Researcher: How does a binder grip a mostly helical surface where nonpolar side chains lie among lysines and acidic residues? That is the problem at this site on a stress-response A/B barrel domain-containing protein from leotiomyceta.

The target sequence: MGGKILRVTMFKIPGKENQLKLAENYKKLSTEALKDGKPYILSLQAGPTIEDSRSNGFTFVAKTEFASLEDMKYYDDEDQVHLSLKKTALQMNIQEIVILYAEPLVTL

The starting nanobody: EVQLVESGGGLVQAGGSLRLSCAASGFIFELFEMGWYRQAPGKQRVVVASINMFGRTDYPDSVKGRFTISRDNAKNTVYLQMNSLKPEDTAVYYCAKIFGGIEELHHWGQGTQVTVSS

Here is the predicted structure of the unmutated complex.
Amino acid sequence: MGGKILRVTMFKIPGKENQLKLAENYKKLSTEALKDGKPYILSLQAGPTIEDSRSNGFTFVAKTEFASLEDMKYYDDEDQVHLSLKKTALQMNIQEIVILYAEPLVTL
Amino acid sequence: EVQLVESGGGLVQAGGSLRLSCAASGFIFELFEMGWYRQAPGKQRVVVASINMFGRTDYPDSVKGRFTISRDNAKNTVYLQMNSLKPEDTAVYYCAKIFGGIEELHHWGQGTQVTVSS
Repeated sequence: MGGKILRVTMFKIPGKENQLKLAENYKKLSTEALKDGKPYILSLQAGPTIEDSRSNGFTFVAKTEFASLEDMKYYDDEDQVHLSLKKTALQMNIQEIVILYAEPLVTL
Repeated sequence: EVQLVESGGGLVQAGGSLRLSCAASGFIFELFEMGWYRQAPGKQRVVVASINMFGRTDYPDSVKGRFTISRDNAKNTVYLQMNSLKPEDTAVYYCAKIFGGIEELHHWGQGTQVTVSS
């Protein structure tokens, strides 16, 4: 299975200060994350959610794209910038995280 | 390099208890979901307990109320307390570093045998 992977990570982080700090960490990730010395994250967009009752209390969303499950596994297991982001995020009073990932069947 | 080393298995009488331990190394333990799986002879490996990085636990109905997973992030160790053991709990028990629902991407220990005699 070598297809592109779309990943959406949603966070329940109640404090706006922490949401903005998380956005700064995602900005660092977008510029510094490397695999074998090369960028491997195909796209990255992240930020606080716009308030809506259908969001079920999630306050921050990150969308990342990878060329393969192997690259996503590296992102979770080995990428030191992402591991540092995870460590920082644990201090942000996170109440819930949901991670969804899929091979896209529809693209514009 | 991820390493998971299980211990605490053995032979026990029905109704008894065992506590399994899994020593983890090679990764930042507190950032990952951990689990215990078991595989009886001729059967598929199935989850019996999981614990996420926030300490939330999940169990199938077959062991709920009898098995308890816990973690000690300072010791990089995950535990499975098994009470009220039954012969059908006989299996090889595996510690896992969980990668979501994709078991092919989990990391596994070598397993420890638990045998429950009547």

Modeller: It has to cover nonpolar surface without leaving buried charges unpaired. Every structure and outcome here is a computed view of the interface, not a laboratory measurement. Numbering runs sequentially along each chain, without an antibody scheme. Each candidate makes its swaps on the baseline, the best nanobody so far.

Researcher: Binder F32, in CDR1, rests against target D76, D77 and L83, while H107, in CDR3, grazes target K73 and D77. Is predicted binding lower or higher after F32D with H107I?

Modeller: Lower, so the baseline stands. D32 has no lasting contact, and I107 still only grazes the same pair. Binder L31 and F54 lose contacts, while I28, E30 and M53 gain some. An aspartate facing two target aspartates is probably repelled, though the swaps aren't separated.

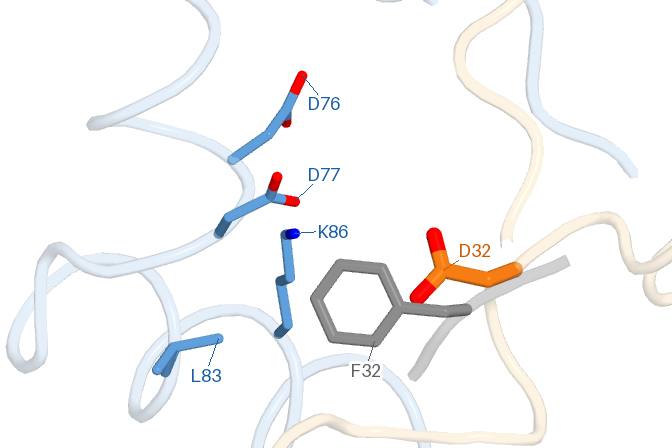
F32D beside target D76, D77, L83 and K86, with the old side chain gray, the new one orange and target residues blue. The close-ups each come from a single predicted structure, whose polar contacts are dashed; the text goes by what most predictions agree on, which may be fewer bonds.

Researcher: Binder R56, in CDR2, has no stable partner. Does R56Q push predicted affinity up or down?

Modeller: Neither direction, it seems, and the swap isn't kept. Q56 brushes target Q95, and binder M53 meets target L90, apparently too little to matter.

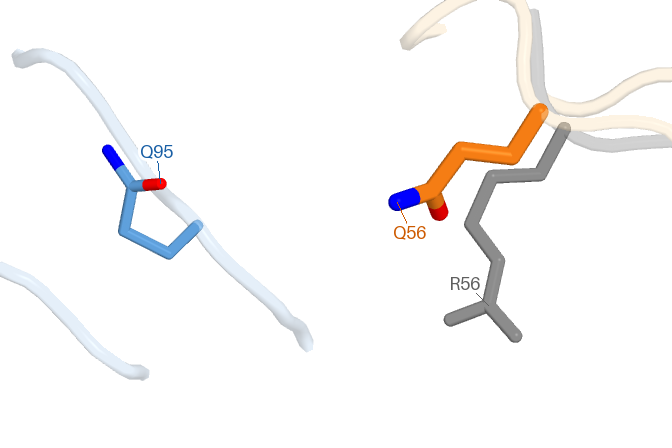
R56Q near target Q95.

Researcher: Binder E30, in CDR1, lightly touches target K87 and L90. What's the modelled binding outcome of E30R?

Modeller: A large reduction. R30 makes the same faint contacts, so packing doesn't explain it. A plausible cause is that a negative charge near target K87 becomes a positive one, and charges can repel without close contact.

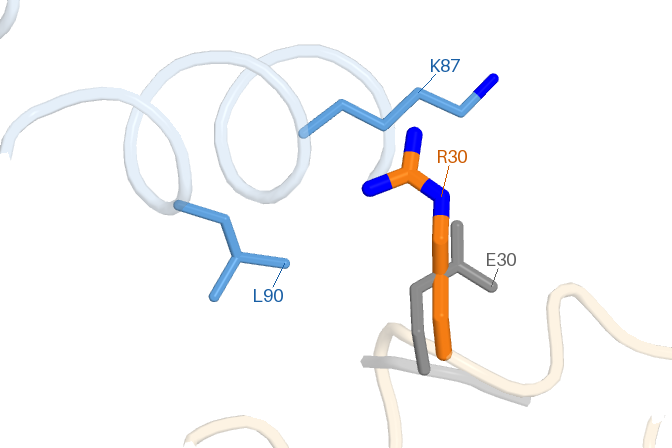
E30R with target K87 and L90.

Researcher: In CDR3, binder K97 forms a salt bridge with target D77, close to the like charge of target K73. Binder L105 lies against target L69 and K73, and its backbone hydrogen-bonds to that lysine. Which direction does computed affinity move with K97H and L105Q?

Modeller: Sharply downward. The nanobody can no longer be placed reliably. Mostly neutral histidine would weaken the salt bridge, and glutamine would cover a leucine poorly, so either swap could be responsible.

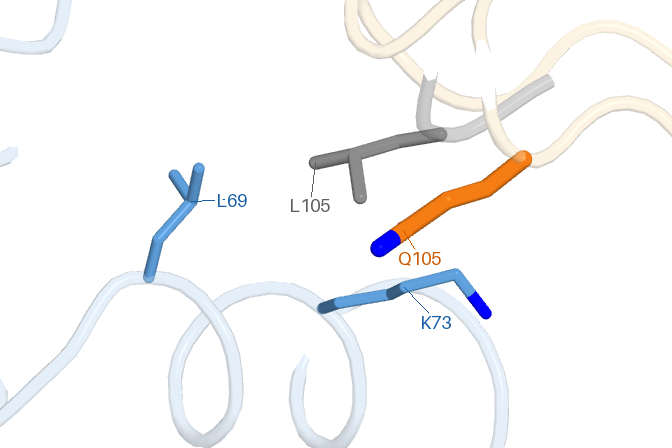
L105Q with target L69 and K73.

Researcher: Take L105Y alone, replacing that same leucine against target L69 and K73. Is it a predicted gain or loss for binding?

Modeller: Seemingly a gain, and it becomes the baseline. Y105 still packs against both residues and, in place of the old hydrogen bond, makes one to the backbone of target E70. Binder F99 reaches target D77, and binder K97 is no longer close to target K73. Tyrosine probably suits this mixed surface by offering both a broad ring and a polar tip.

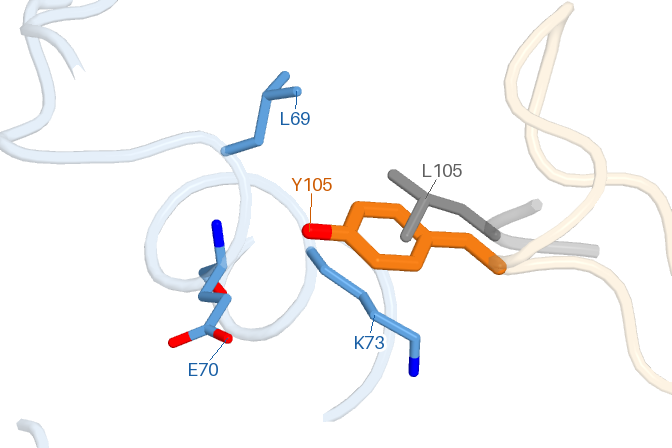
L105Y among target L69, E70 and K73.

Researcher: Binder I102, in CDR3, sits against target L69 and Y101. Compare the I102D candidate with the baseline: which is expected to bind more tightly?

Modeller: The baseline, by far. The candidate has no dependable bound arrangement. Pressing a carboxylate against a leucine and an aromatic ring would strip away its water with little compensation.

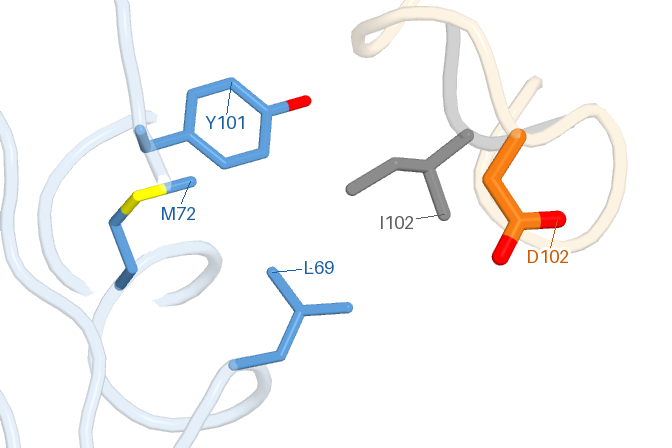
I102D with target L69, M72 and Y101.

Researcher: Binder F32 started out against target D76, D77 and L83, and I102 covers target L69 and Y101. Is modelled binding lower or higher after F32H together with I102D?

Modeller: Much lower, and the placement is again uncertain. I102D does that by itself, so this says little about the histidine.

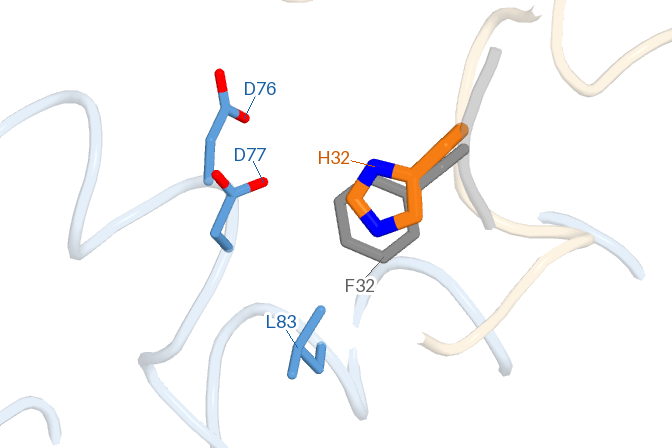
F32H with target D76, D77 and L83.

Researcher: Does I102N, putting a neutral amide where isoleucine meets target L69 and Y101, push predicted affinity up or down?

Modeller: Down, a long way. N102 only skims those residues, and binder F99 loses target D77. Charge therefore seems not to be the whole problem with aspartate: a short polar side chain covers this patch poorly even when neutral.

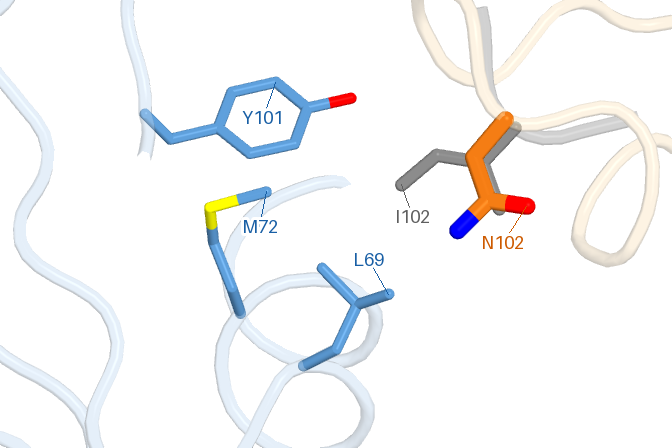
I102N near target L69, M72 and Y101.

Researcher: Binder F99, in CDR3, lies across target M72, K73, D76 and D77. What's the computed binding outcome of F99H?

Modeller: A large reduction. Of those partners, H99 keeps only K73. The smaller, more polar ring probably cannot span this stretch of helix or cover the methionine as phenylalanine does.

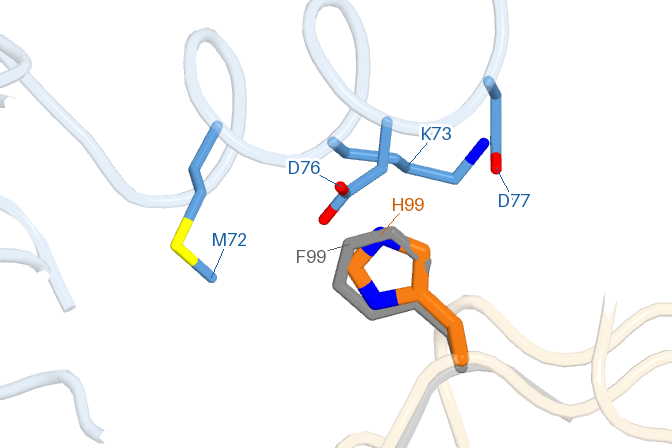
F99H with target M72, K73, D76 and D77.

Researcher: In the baseline, binder F32 contacts target D76, D77 and L83, and R56 just brushes target E96. Which direction does predicted affinity move with F32H and R56Q together?

Modeller: Upward, so both join L105Y in the baseline. H32 keeps only target D77, while Q56 settles against target E96 and hydrogen-bonds to the backbone of target I97. Binder E30 now rests on target L90, and target K86 gains packing from binder M53 and a hydrogen bond from the backbone of binder L31. Binder F99 loses target D77.

The two loops may be seating differently, letting the amide reach the target's strand. R56Q alone was neutral on the earlier baseline and F32H hasn't appeared alone, so neither gets sole credit.

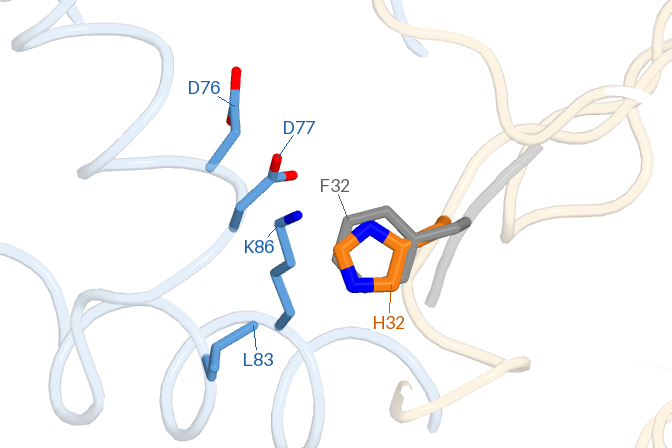
F32H beside target D76, D77, L83 and K86.

Researcher: Binder L31, in CDR1, nestles among target L83, K86, K87 and L90, with that backbone bond to K86. Is L31E a predicted gain or loss for binding?

Modeller: Seemingly a heavy loss, with no reliable docking left. The lysines might look inviting for glutamate, but their hydrocarbon stems and the two leucines probably form a nonpolar seat that excludes charge.

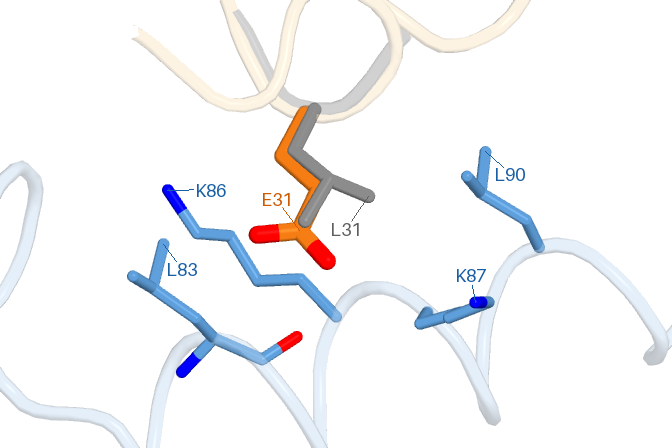
L31E among target L83, K86, K87 and L90.

Researcher: I102M keeps a nonpolar residue where isoleucine touches target L69 and Y101. Which is expected to bind more tightly, this candidate or the baseline?

Modeller: The baseline. M102 has the same partners, so the contacts don't explain the drop. Methionine is more flexible than branched isoleucine and may cost more to hold still.

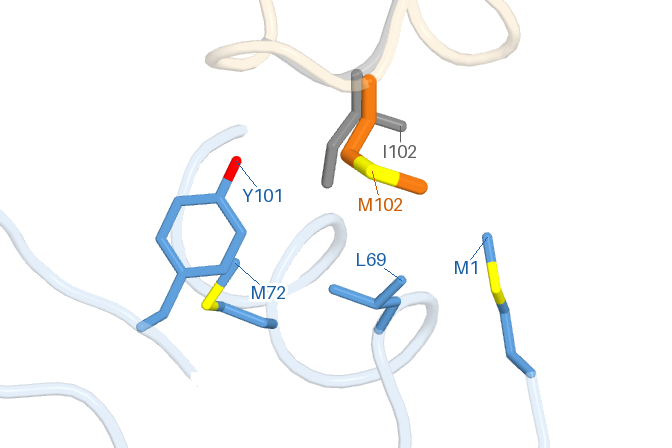
I102M with target M1, L69, M72 and Y101.

Researcher: Binder M53, in CDR2, leans on target K86 and L90. Is computed binding lower or higher after M53Y?

Modeller: Lower. Y53 keeps both partners, but binder E30 and L31 lose their hold on target L90. The bulky ring may crowd its CDR1 neighbours off the leucine they share.

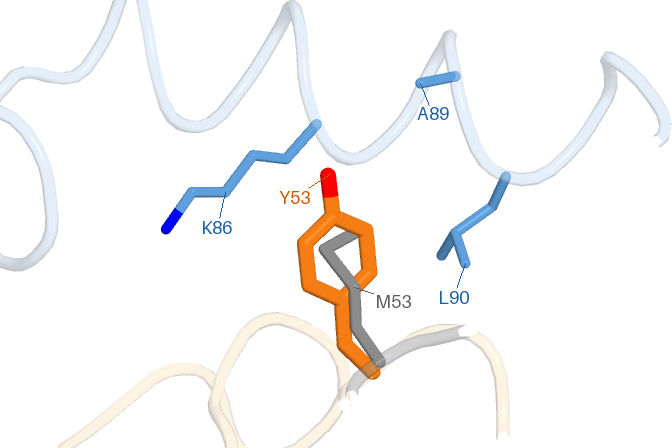
M53Y beside target K86, A89 and L90.

Researcher: Binder I28, in CDR1, now rests on target K87, and I102 on target L69 and Y101. Does I28T with I102D push modelled affinity up or down?

Modeller: Far down. T28 only grazes its lysine, D102 holds no consistent contact, and binder H32 loses target D77. I102D is probably enough to explain this, leaving the threonine's own effect unknown.

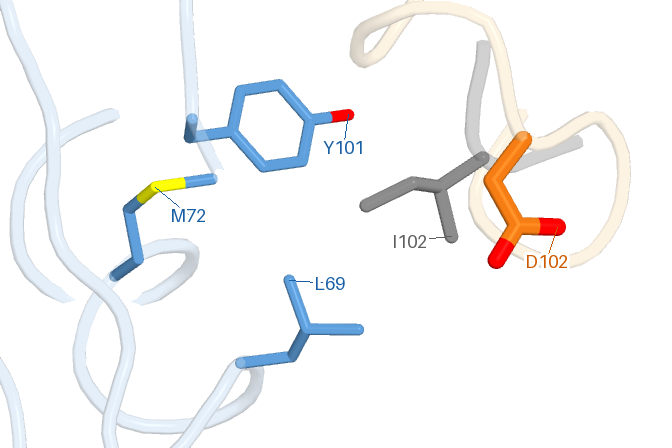
I102D near target L69, M72 and Y101.

Researcher: I102R brings a positive charge to isoleucine's place against target L69 and Y101. What's the predicted binding outcome?

Modeller: A large reduction. R102 retains target L69 but loses target Y101, which gains a hydrogen bond from the backbone of binder G101. Binder K97 also comes close to target K73 again. Arginine's stem offers some packing, but the patch seems to suit neither sign of charge.

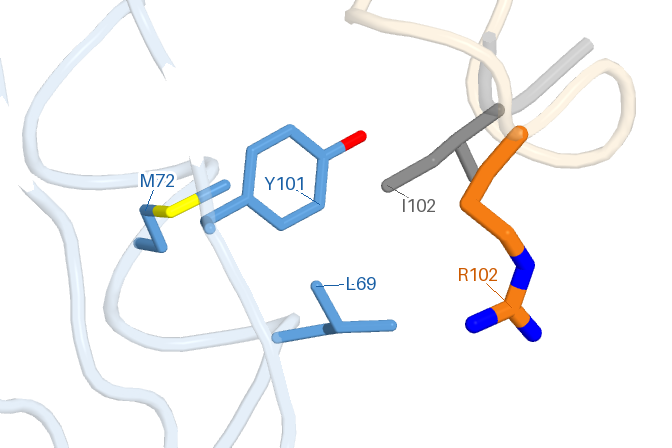
I102R with target L69, M72 and Y101.

Researcher: I102F replaces the same isoleucine, on target L69 and Y101, with an aromatic residue. Which direction does computed affinity move?

Modeller: Upward, and the swap enters the baseline. F102 keeps both partners and adds target M72. Binder Y105 now packs against target E70 and gains a hydrogen bond to it, although binder K97 sits near target K73 again. A broad, rigid, nonpolar ring probably covers the patch more fully than isoleucine.

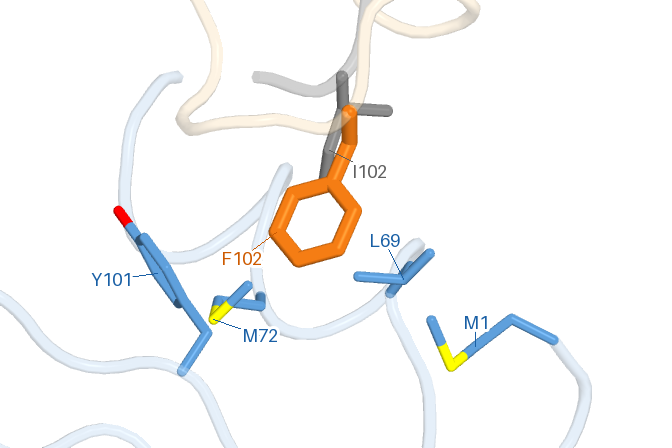
I102F among target M1, L69, M72 and Y101.

Researcher: Binder K97 pairs with target D77 while lying near target K73. Is K97R a predicted gain or loss for binding?

Modeller: Seemingly a loss. R97 keeps both the salt bridge and the like-charged neighbour, so the contacts offer no explanation. Its larger charged group may fit less comfortably between them.

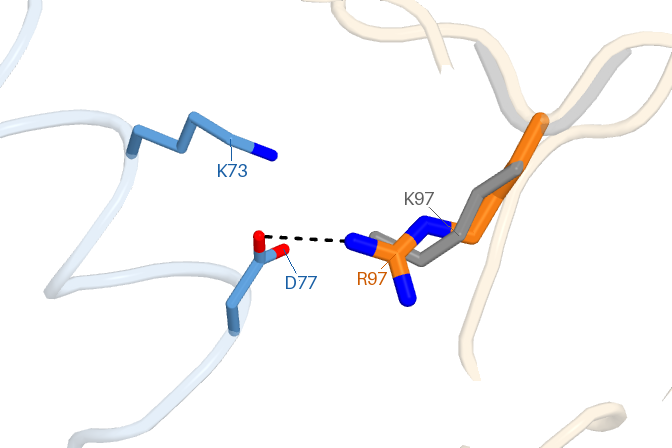
K97R with target K73 and D77.

Researcher: Binder E30 rests on target L90, and L31 contacts target L83, K86, K87 and L90, with its backbone bonded to K86. Compare the candidate carrying E30Q and L31N with the baseline: which is expected to bind more tightly?

Modeller: The baseline, by a wide margin. No trustworthy bound position emerges for the candidate. Losing the leucine is the likelier cause, given L31E, but removing the charge of E30 may contribute.

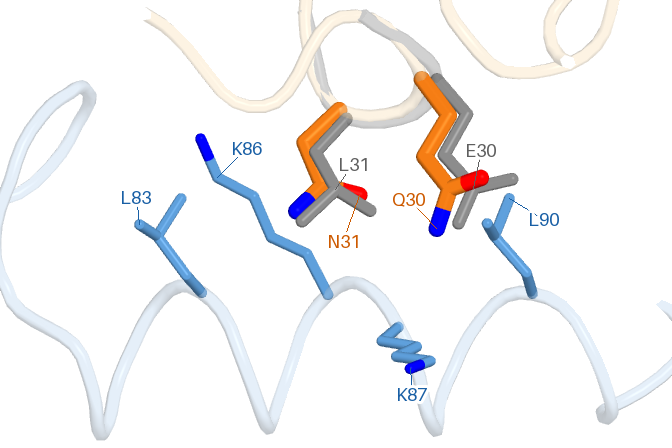
L31N and E30Q with target L83, K86, K87 and L90.

Researcher: Which design comes out best overall?

Modeller: The one carrying F32H, R56Q, I102F and L105Y. It is predicted to bind far better than the start, and its interface is modelled with confidence.

Its sequence: EVQLVESGGGLVQAGGSLRLSCAASGFIFELHEMGWYRQAPGKQRVVVASINMFGQTDYPDSVKGRFTISRDNAKNTVYLQMNSLKPEDTAVYYCAKIFGGFEEYHHWGQGTQVTVSS

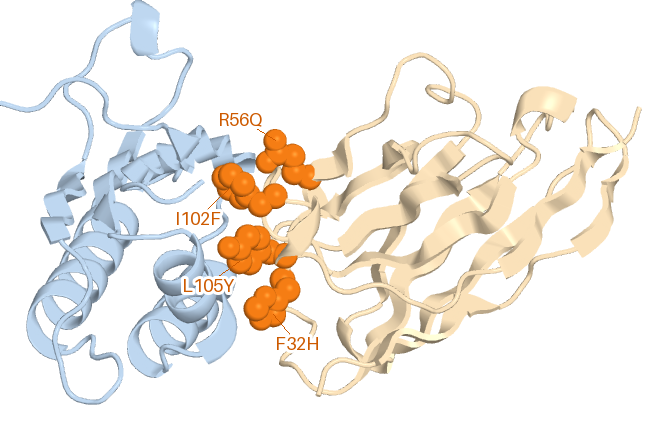
The whole final complex, with the target pale blue, the binder pale orange and the side chains that differ from the start as orange spheres.

Researcher: What does this target want from a binder?

Modeller: The predictions favor nonpolar cover in two areas. In one, binder L31 sits among target L83, K86, K87 and L90. Binder M53 shares that last leucine, and binder F54, never varied here, extends the cover across target A89, L90, I94 and I97. In the other, CDR3 supplies aromatic rings: F99 on target M72, K73 and D76, F102 on target L69, M72 and Y101, and Y105 on target L69, E70 and K73.

Around these, they favor well-placed polar groups: binder K97 paired with target D77, and hydrogen bonds from Y105 to target E70 and from Q56 to the backbone of target I97. That glutamine is favored in combination with binder H32. Binder H107 also bonds to target K73, and glutamate does much better than arginine at binder position 30.

They argue against charged or small polar residues at binder positions 31 and 102, histidine at 99 and probably aspartate at 32. Keeping the same partners isn't enough, either: methionine at 102, tyrosine at 53 and arginine at 97 all do so, yet each lowers predicted binding.